# Refining a nanobody against a PilZ domain-containing protein

The target was a PilZ domain-containing protein from Oceanospirillaceae: MTESFAITDLSEDSGSSNRRRDARRMAFWTVSFQDLSGKWSRAKTDNVSAGGLQIIADTSFPNGTKLFVRMPLIYREHKKQIEAIVEVRYAVASSVGFKTGLMFTRITDPDREFLRAYSEKEI

The starting binder was a 117-residue nanobody: QVQLVESGGGLVQAGDSLRLSCAASGRTFSANMMGWFRQAPGKERERVASINLSVGYIDYADSVKGRFTISRDNAKRTLYLQMNTLKPEDTAVYYCAAFFSPDEDYWGQGTQVTVSS

Predicted structure:
């Protein structure tokens, strides 16, 4: 285990110092998220992995912020509502909003497996 | 309609324990999140503990971690806050809240907890 963060049991991929442990795939899915005081907001993802999501948010969240995420999606024959707890790892201003990295700290095994399979292009 | 009624507050000494109850009526236990909040005189209301019912996730404010425990009893439709090792700083009105969806939250009337030295 090196610089990559892993929430799953995916095999480590050795290589360059910038290599991530989980594959990432573009996904432009609507996500609702709720802070620990109950306030809801919405955003879209721009990529996903077995270990987390990147979203484009209207506001900046401090690192370490815990959020509940709810992501209804239809992808091919899959109709799911992915629900998870995430932790904010980074938020970086850009021309389209704040690119916000979210790491799963709690997700069901079936939902994690769906995201792994999607991000590795198996589905 | 949803109603939340807190009980179990009172005057206690530092080091004592109290258990707060929040009786819920209506569809409260279909809420995706419930929590305990408190407001001391002259201060803003702060989160004490929350439980996300969709994924079974519990979180506590740092100031109460290890001393307070949130729990619920589905049969009695009751949310609890077990407060151990109480300190004067825990003095506040304690509120129960339930959150169903964006812009749909419900609050109880509050119960006073006073902790003397």
């Amino acid at each position: 285990m090196t610089e990559s963060f892993a929430i799953t049991d995916l095999s480590e991929d050795s290589g360059s110092s910038n290599r991530r442990r989980d594959a990432r795939r573009m996904a432009f899915w609507t996500v609702s998220f709720q802070d620990l005081s109950g306030k809801w907001s919405r955003a879209k993802t721009d990529n996903v992995s077995a270990g987390g999501l990147q979203i484009i948010a209207d506001t900046s969240f401090p690192n370490g912020t815990k959020l509940f995420v709810r992501m209804p999606l239809i992808y091919r024959e899959h109709k799911k509502q992915i629900e998870a707890i995430v932790e904010v790892r980074y938020a970086v201003a850009s021309s389209v909003g704040f690119k916000t990295g979210l790491m799963f700290t709690r997700i069901t095994d079936p939902d994690r497996e769906f995201l792994r399979a999607y991000s590795e292009k198996e589905i | 309609q949803v109603q939340l009624v807190e009980s179990g507050g009172g005057l206690v000494q530092a080091g004592d324990s109290l258990r707060l109850s929040c009786a819920a009526s209506g569809r409260t236990f279909s809420a995706n999140m419930m929590g305990w909040f408190r407001q001391a005189p002259g201060k803003e209301r702060e989160r004490v503990a929350s439980i996300n019912l969709s994924v079974g996730y519990i979180d506590y404010a740092d100031s109460v971690k290890g001393r307070f425990t949130i729990s619920r009893d589905n049969a009695k439709r009751t949310l609890y806050l077990q407060m151990n090792t109480l300190k004067p700083e825990d003095t506040a009105v304690y509120y129960c809240a339930a959150f169903f969806s964006p812009d749909e939250d419900y609050w109880g009337q509050g119960t006073q907890v006073t902790v003397s030295s």

The site lay mostly on target strands, which presented hydrophobic W40, F68 and I85, polar Q34, acidic E83, and basic K39, K66, R70 and R106. A loop added L36 and S37. Numbering runs sequentially along each chain, not by an antibody scheme.

All structures and binding effects described here were predicted by computation, not measured. Each mutant was made from, and compared with, the best design so far, called the incumbent.

## 1. G56Y/Y57V/D59G

In the binder's CDR2, the G56 backbone hydrogen-bonded to target R106, Y57 lay against L36, I85 and R106, and D59 touched L36. Predicted affinity fell sharply, and no reliable binding pose emerged. Shrinking two contacting side chains may have removed too much packing.

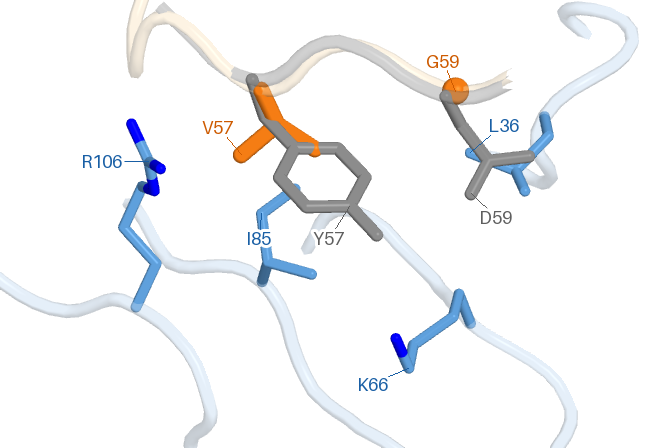
Y57V/D59G laid onto the earlier pose near target L36, I85 and R106, with old side chains gray, new ones orange and target residues blue. These views use one predicted model apiece and draw its polar contacts as dashes; the description keeps to bonds found in a majority of the models.

## 2. N32Q/P102L

Binder N32, in CDR1, hydrogen-bonded to target Q34, while P102, in CDR3, rested on target W40. The calculation strongly disfavored this mutant and could not place it reliably. Glutamine's extra methylene might have misaligned the hydrogen bond, but neither substitution was tested alone.

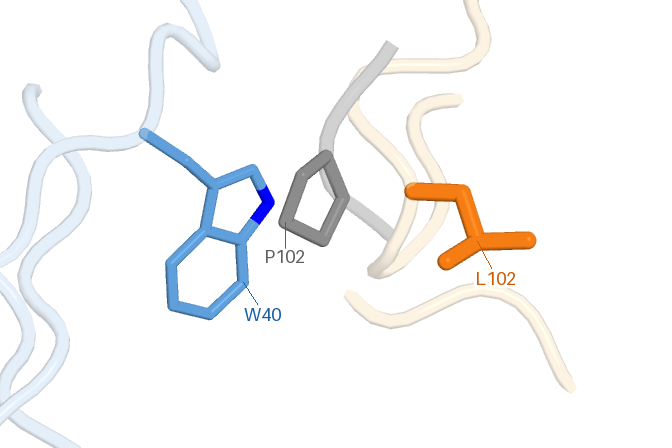
P102L laid onto the earlier pose beside target W40.

## 3. N32T/D59S/S101N

Binder N32 and D59 contacted target Q34 and L36, respectively, and S101 in CDR3 grazed W40. The mutant was expected to be a much weaker binder. T32 met target F68, both T32 and N101 hydrogen-bonded to R70, and S59 scarcely reached L36. The new bonds apparently did not repay the losses at Q34 and L36.

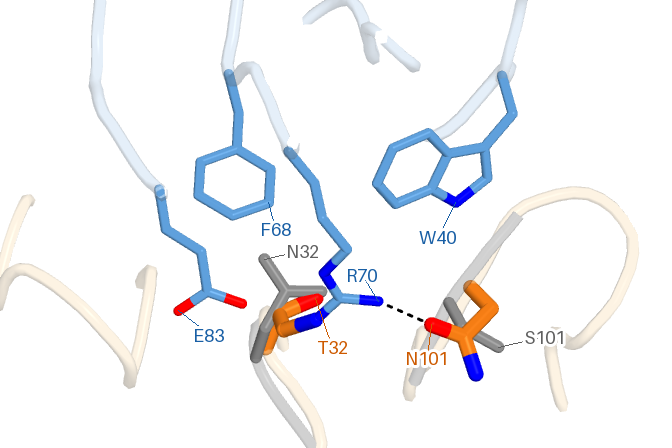
N32T/S101N near target W40, F68 and R70, with the old binder laid onto the new pose.

## 4. N32Y/D59E/F99M

Alongside the binder's contacts to Q34 and L36, this mutant altered CDR3 residue F99, which covered target G38. Predicted affinity dropped steeply, leaving no dependable pose. Tyrosine may have been too bulky for asparagine's place, although either other substitution could have contributed.

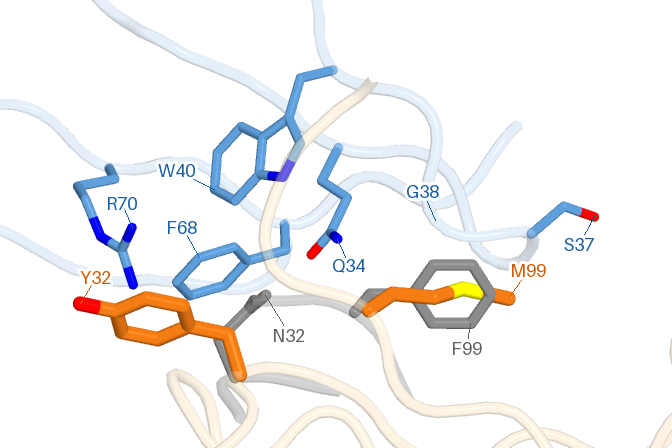
N32Y/F99M laid onto the earlier pose near target Q34, G38 and W40.

## 5. V55Y/S101L

Binder V55, in CDR2, nestled among target F68, E83, I85 and R106, its backbone hydrogen-bonding to R106; S101 only brushed W40. The pair was heavily disfavored by the calculation. No trustworthy pose resulted, but a niche suited to compact valine plausibly had little room for tyrosine.

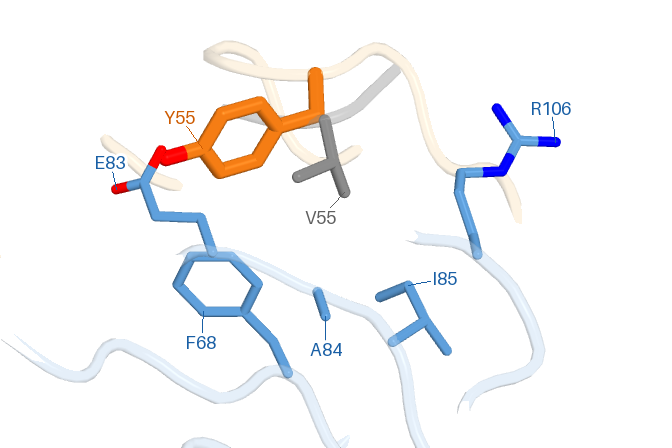
V55Y laid onto the earlier pose among target F68, E83, I85 and R106.

## 6. G56A/Y57F/F99M

Binder G56 bonded to target R106, Y57 spanned L36, I85 and R106, and F99 lay over G38. Predicted affinity fell. In a shifted pose, A56 had no lasting contact, F57 kept I85 and R106 but lost L36, and M99 merely skimmed Q34 and R70. Binder N32 and M33 also left target Q34, so the cost probably extended beyond the substituted positions.

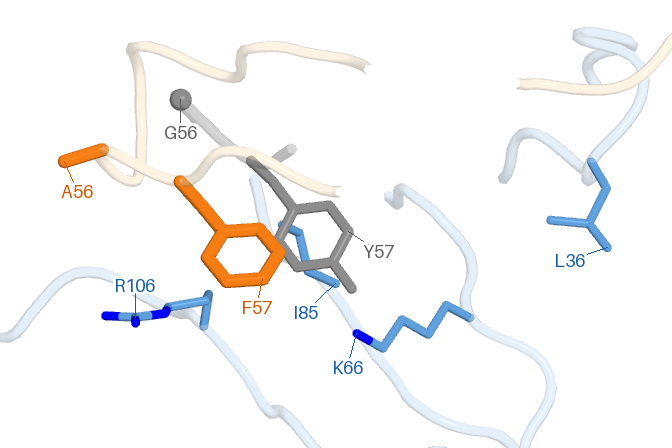
G56A/Y57F with target L36, K66, I85 and R106.

## 7. S54I/S101D

Binder S54, in CDR2, touched target F68 and hydrogen-bonded to R70, while S101 sat at the fringe of W40. Predicted affinity rose, and this mutant became the incumbent.

I54 lay against target F68 and E83, while D101 contacted W40 and formed a salt bridge with R70. Binder N32 gained contact with W40 as P102 lost it. The substitutions may have been complementary: isoleucine offered F68 more nonpolar surface, and aspartate replaced R70's lost hydroxyl partner with a charged one.

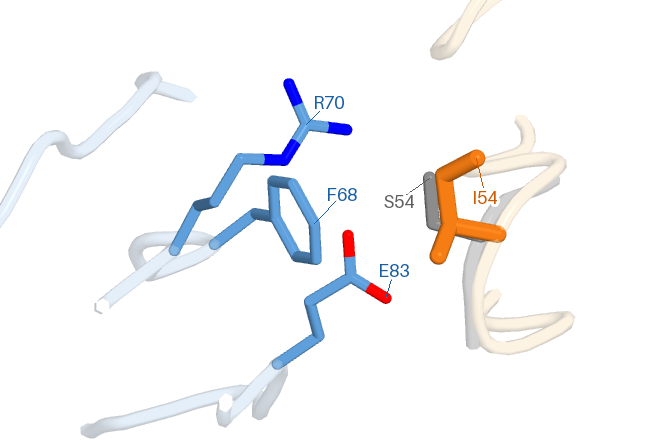
S54I with target F68, R70 and E83.

## 8. S50Q/I54Q/D103S

Binder I54 leaned on target F68 and E83, whereas S50 in CDR2 and D103 in CDR3 hardly reached L36 and W40, respectively. Predicted affinity was essentially unchanged, so the incumbent stayed.

The pose shifted, with Q50 hydrogen-bonding to target Q34, and Q54 to D111 and the Q81 backbone. S103 had no stable partner. The new polar bonds may have balanced lost packing, including that against target F68 and L36.

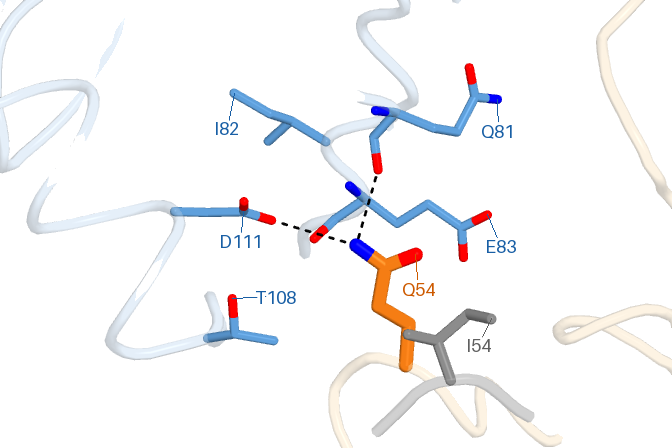
I54Q near target Q81, E83 and D111, with the old binder laid onto the new pose.

## 9. M33W/D103V

Binder M33, in CDR1, stretched along target Q34, L36, S37 and G38, while D103 grazed W40. A far weaker binder was predicted. The pose moved, putting W33 on target W40, F68 and R70 and leaving V103 without steady contact. Binder I54 and V55 both lost F68, suggesting that the large indole gained its contacts at CDR2's expense.

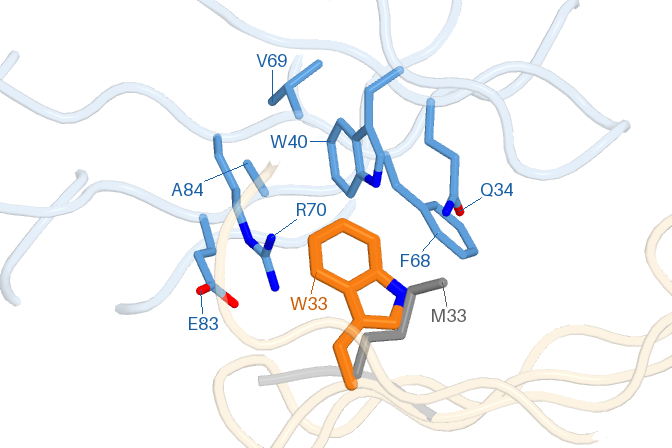
M33W near target W40, F68 and R70, with the old binder laid onto the new pose.

## 10. M33A/I54S/P102S

Binder M33 lined the target's L36 loop, I54 met F68 and E83, and P102 had no persistent contact. The calculation strongly disfavored the mutant and gave no convincing pose. Trimming two hydrophobic side chains probably cost packing, and removing proline may have loosened CDR3.

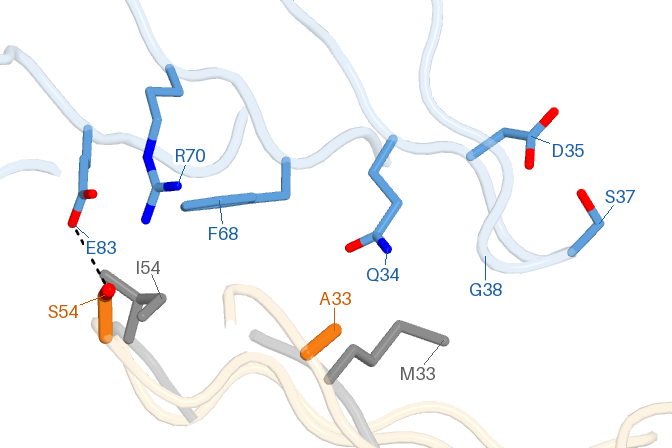
M33A/I54S with target Q34, S37, F68 and E83.

## 11. A31I/G56D/P102E

Of these binder residues, only G56 engaged the target steadily, through its backbone bond to R106. The mutant was expected to be a stronger binder and became the incumbent, retaining S54I/S101D.

I31, in CDR1, made no lasting contact, while D56 and E102 only brushed target R106 and W40, respectively. Binder D101 exchanged packing against W40 for a backbone hydrogen bond to it, and N32 lost its W40 contact. Added negative charge may have suited this basic site, but the direct contacts did not clearly explain the gain.

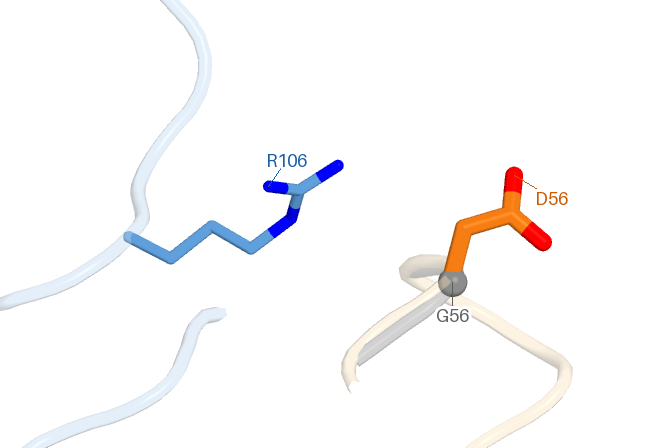
G56D beside target R106.

## 12. N52V/D56F

In CDR2, binder N52 rested against target F68, and D56 skimmed R106. Predicted affinity held about level, and the incumbent was kept. V52 preserved the F68 contact, F56 remained marginal, and binder N32 gained a hydrogen bond to R70 while M33 lost S37. The added ring seemingly found little surface to bury.

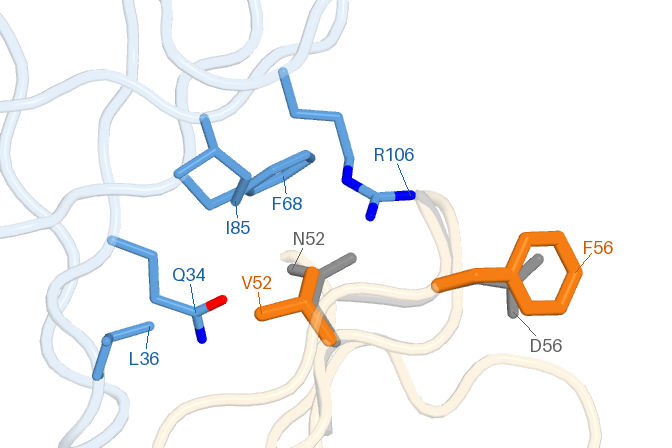
N52V/D56F with target F68, I85 and R106.

## 13. N32S/I54Y/V55D

Binder N32 bonded to target Q34, while I54 and V55 shared F68 and E83, with V55 also reaching I85 and R106. Predicted affinity plunged, and the pose became uncertain. Aspartate was a plausible culprit, since it would put negative charge beside hydrophobic residues and acidic E83, but its effect was not isolated.

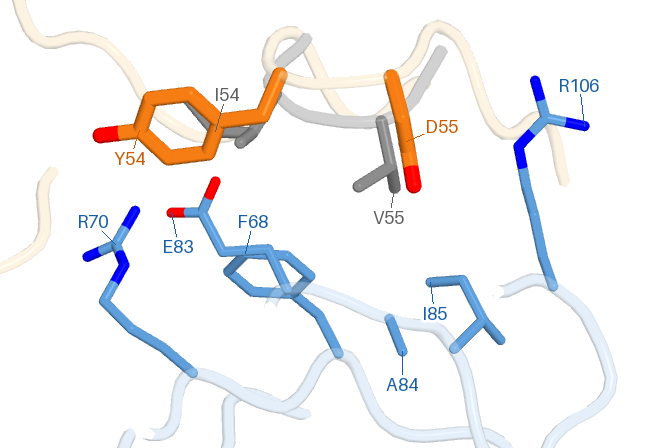
I54Y/V55D laid onto the earlier pose near target F68, E83 and I85.

## 14. F99Q/E102D

Binder F99 covered target S37 and G38, and E102 lightly touched W40. This mutant was expected to bind far more weakly and had no well-defined pose. Losing the flat ring against the target backbone seemed a likelier cause than shortening a peripheral acid.

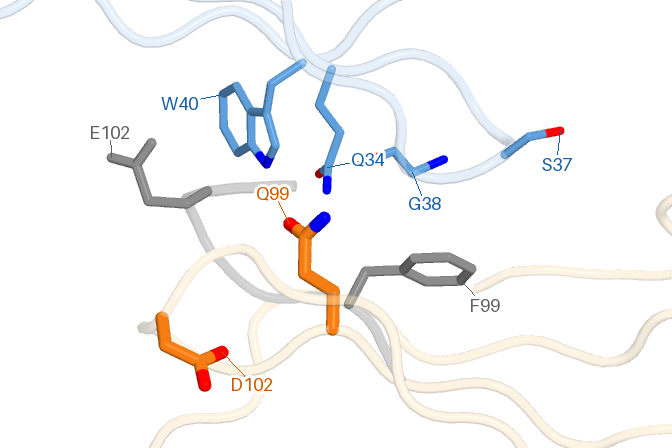
F99Q/E102D laid onto the earlier pose near target S37, G38 and W40.

## 15. D56W/E102L

Binder D56 and E102 made glancing contact with target R106 and W40, respectively. The calculation showed no clear preference, leaving the incumbent in place. W56 and L102 were just as peripheral. Removing both acids without apparent cost weakened the charge explanation for mutant 11, and tolerance of L102 pointed toward N32Q as the problem in mutant 2.

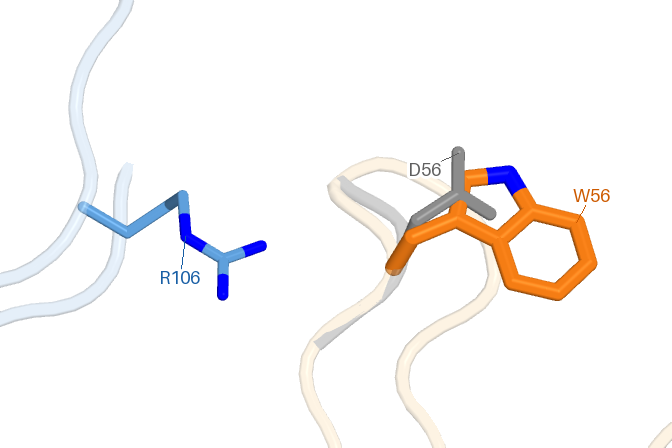
D56W beside target R106.

## 16. Y57N/D101N/D103S

In the incumbent, Y57 hydrogen-bonded to target K66 and lay against I85 and R106. D101 and D103 formed salt bridges with target R70 and K39, respectively, and both hydrogen-bonded to W40. Predicted affinity fell greatly, with no credible pose. Removing two salt bridges and an aromatic contact together probably stripped away too much support.

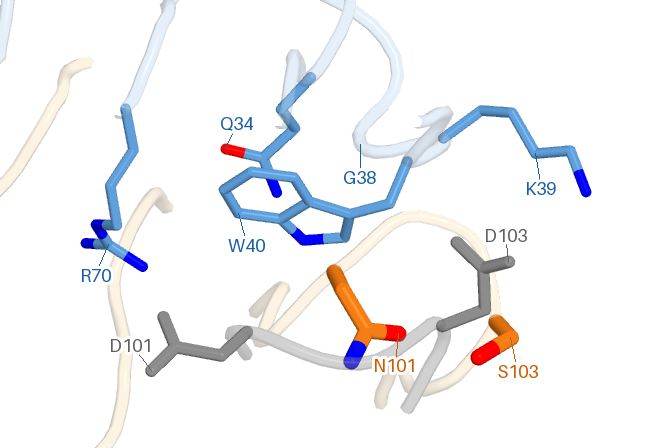
D101N/D103S laid onto the earlier pose near target K39, W40 and R70.

## The final design and what the target wants

Mutant 11 was the best design overall, carrying A31I/S54I/G56D/S101D/P102E, with predicted affinity far above the start: QVQLVESGGGLVQAGDSLRLSCAASGRTFSINMMGWFRQAPGKERERVASINLIVDYIDYADSVKGRFTISRDNAKRTLYLQMNTLKPEDTAVYYCAAFFDEDEDYWGQGTQVTVSS

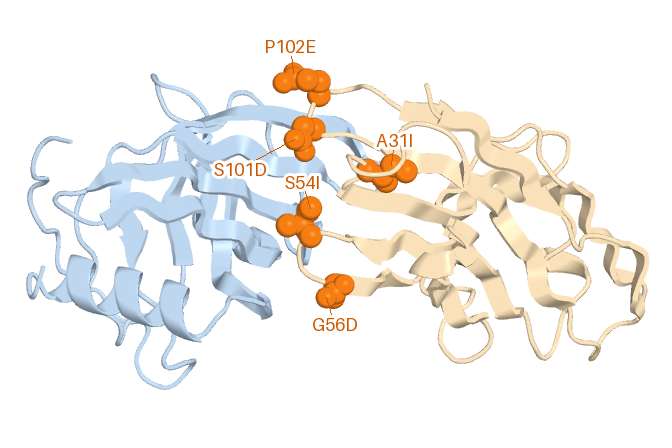
The final complex, with the target pale blue, the binder pale orange and side chains that differ from the start as orange spheres.

The predictions favored aliphatic binder residues, I54 and V55, against target F68, with Y57 covering I85 and R106 and bonding to K66. In CDR3 they favored aspartates at 101 and 103, facing target R70 and K39 alongside backbone hydrogen bonds at W40. Around target Q34 to G38, they favored the binder's small amide N32, flexible M33 and aromatic F99, supported by D59 and framework residues F37 and R47.

Binder positions 56 and 102 tolerated quite different side chains, and larger hydrophobic ones there brought no predicted gain. The calculation disfavored every mutant that replaced N32, M33, V55, Y57, D59 or F99, although always in combination with other substitutions. The predictions therefore argued against crowding positions 33 and 55, placing an acid at 55, giving up the rings at 57 and 99, or neutralizing both salt-bridging aspartates.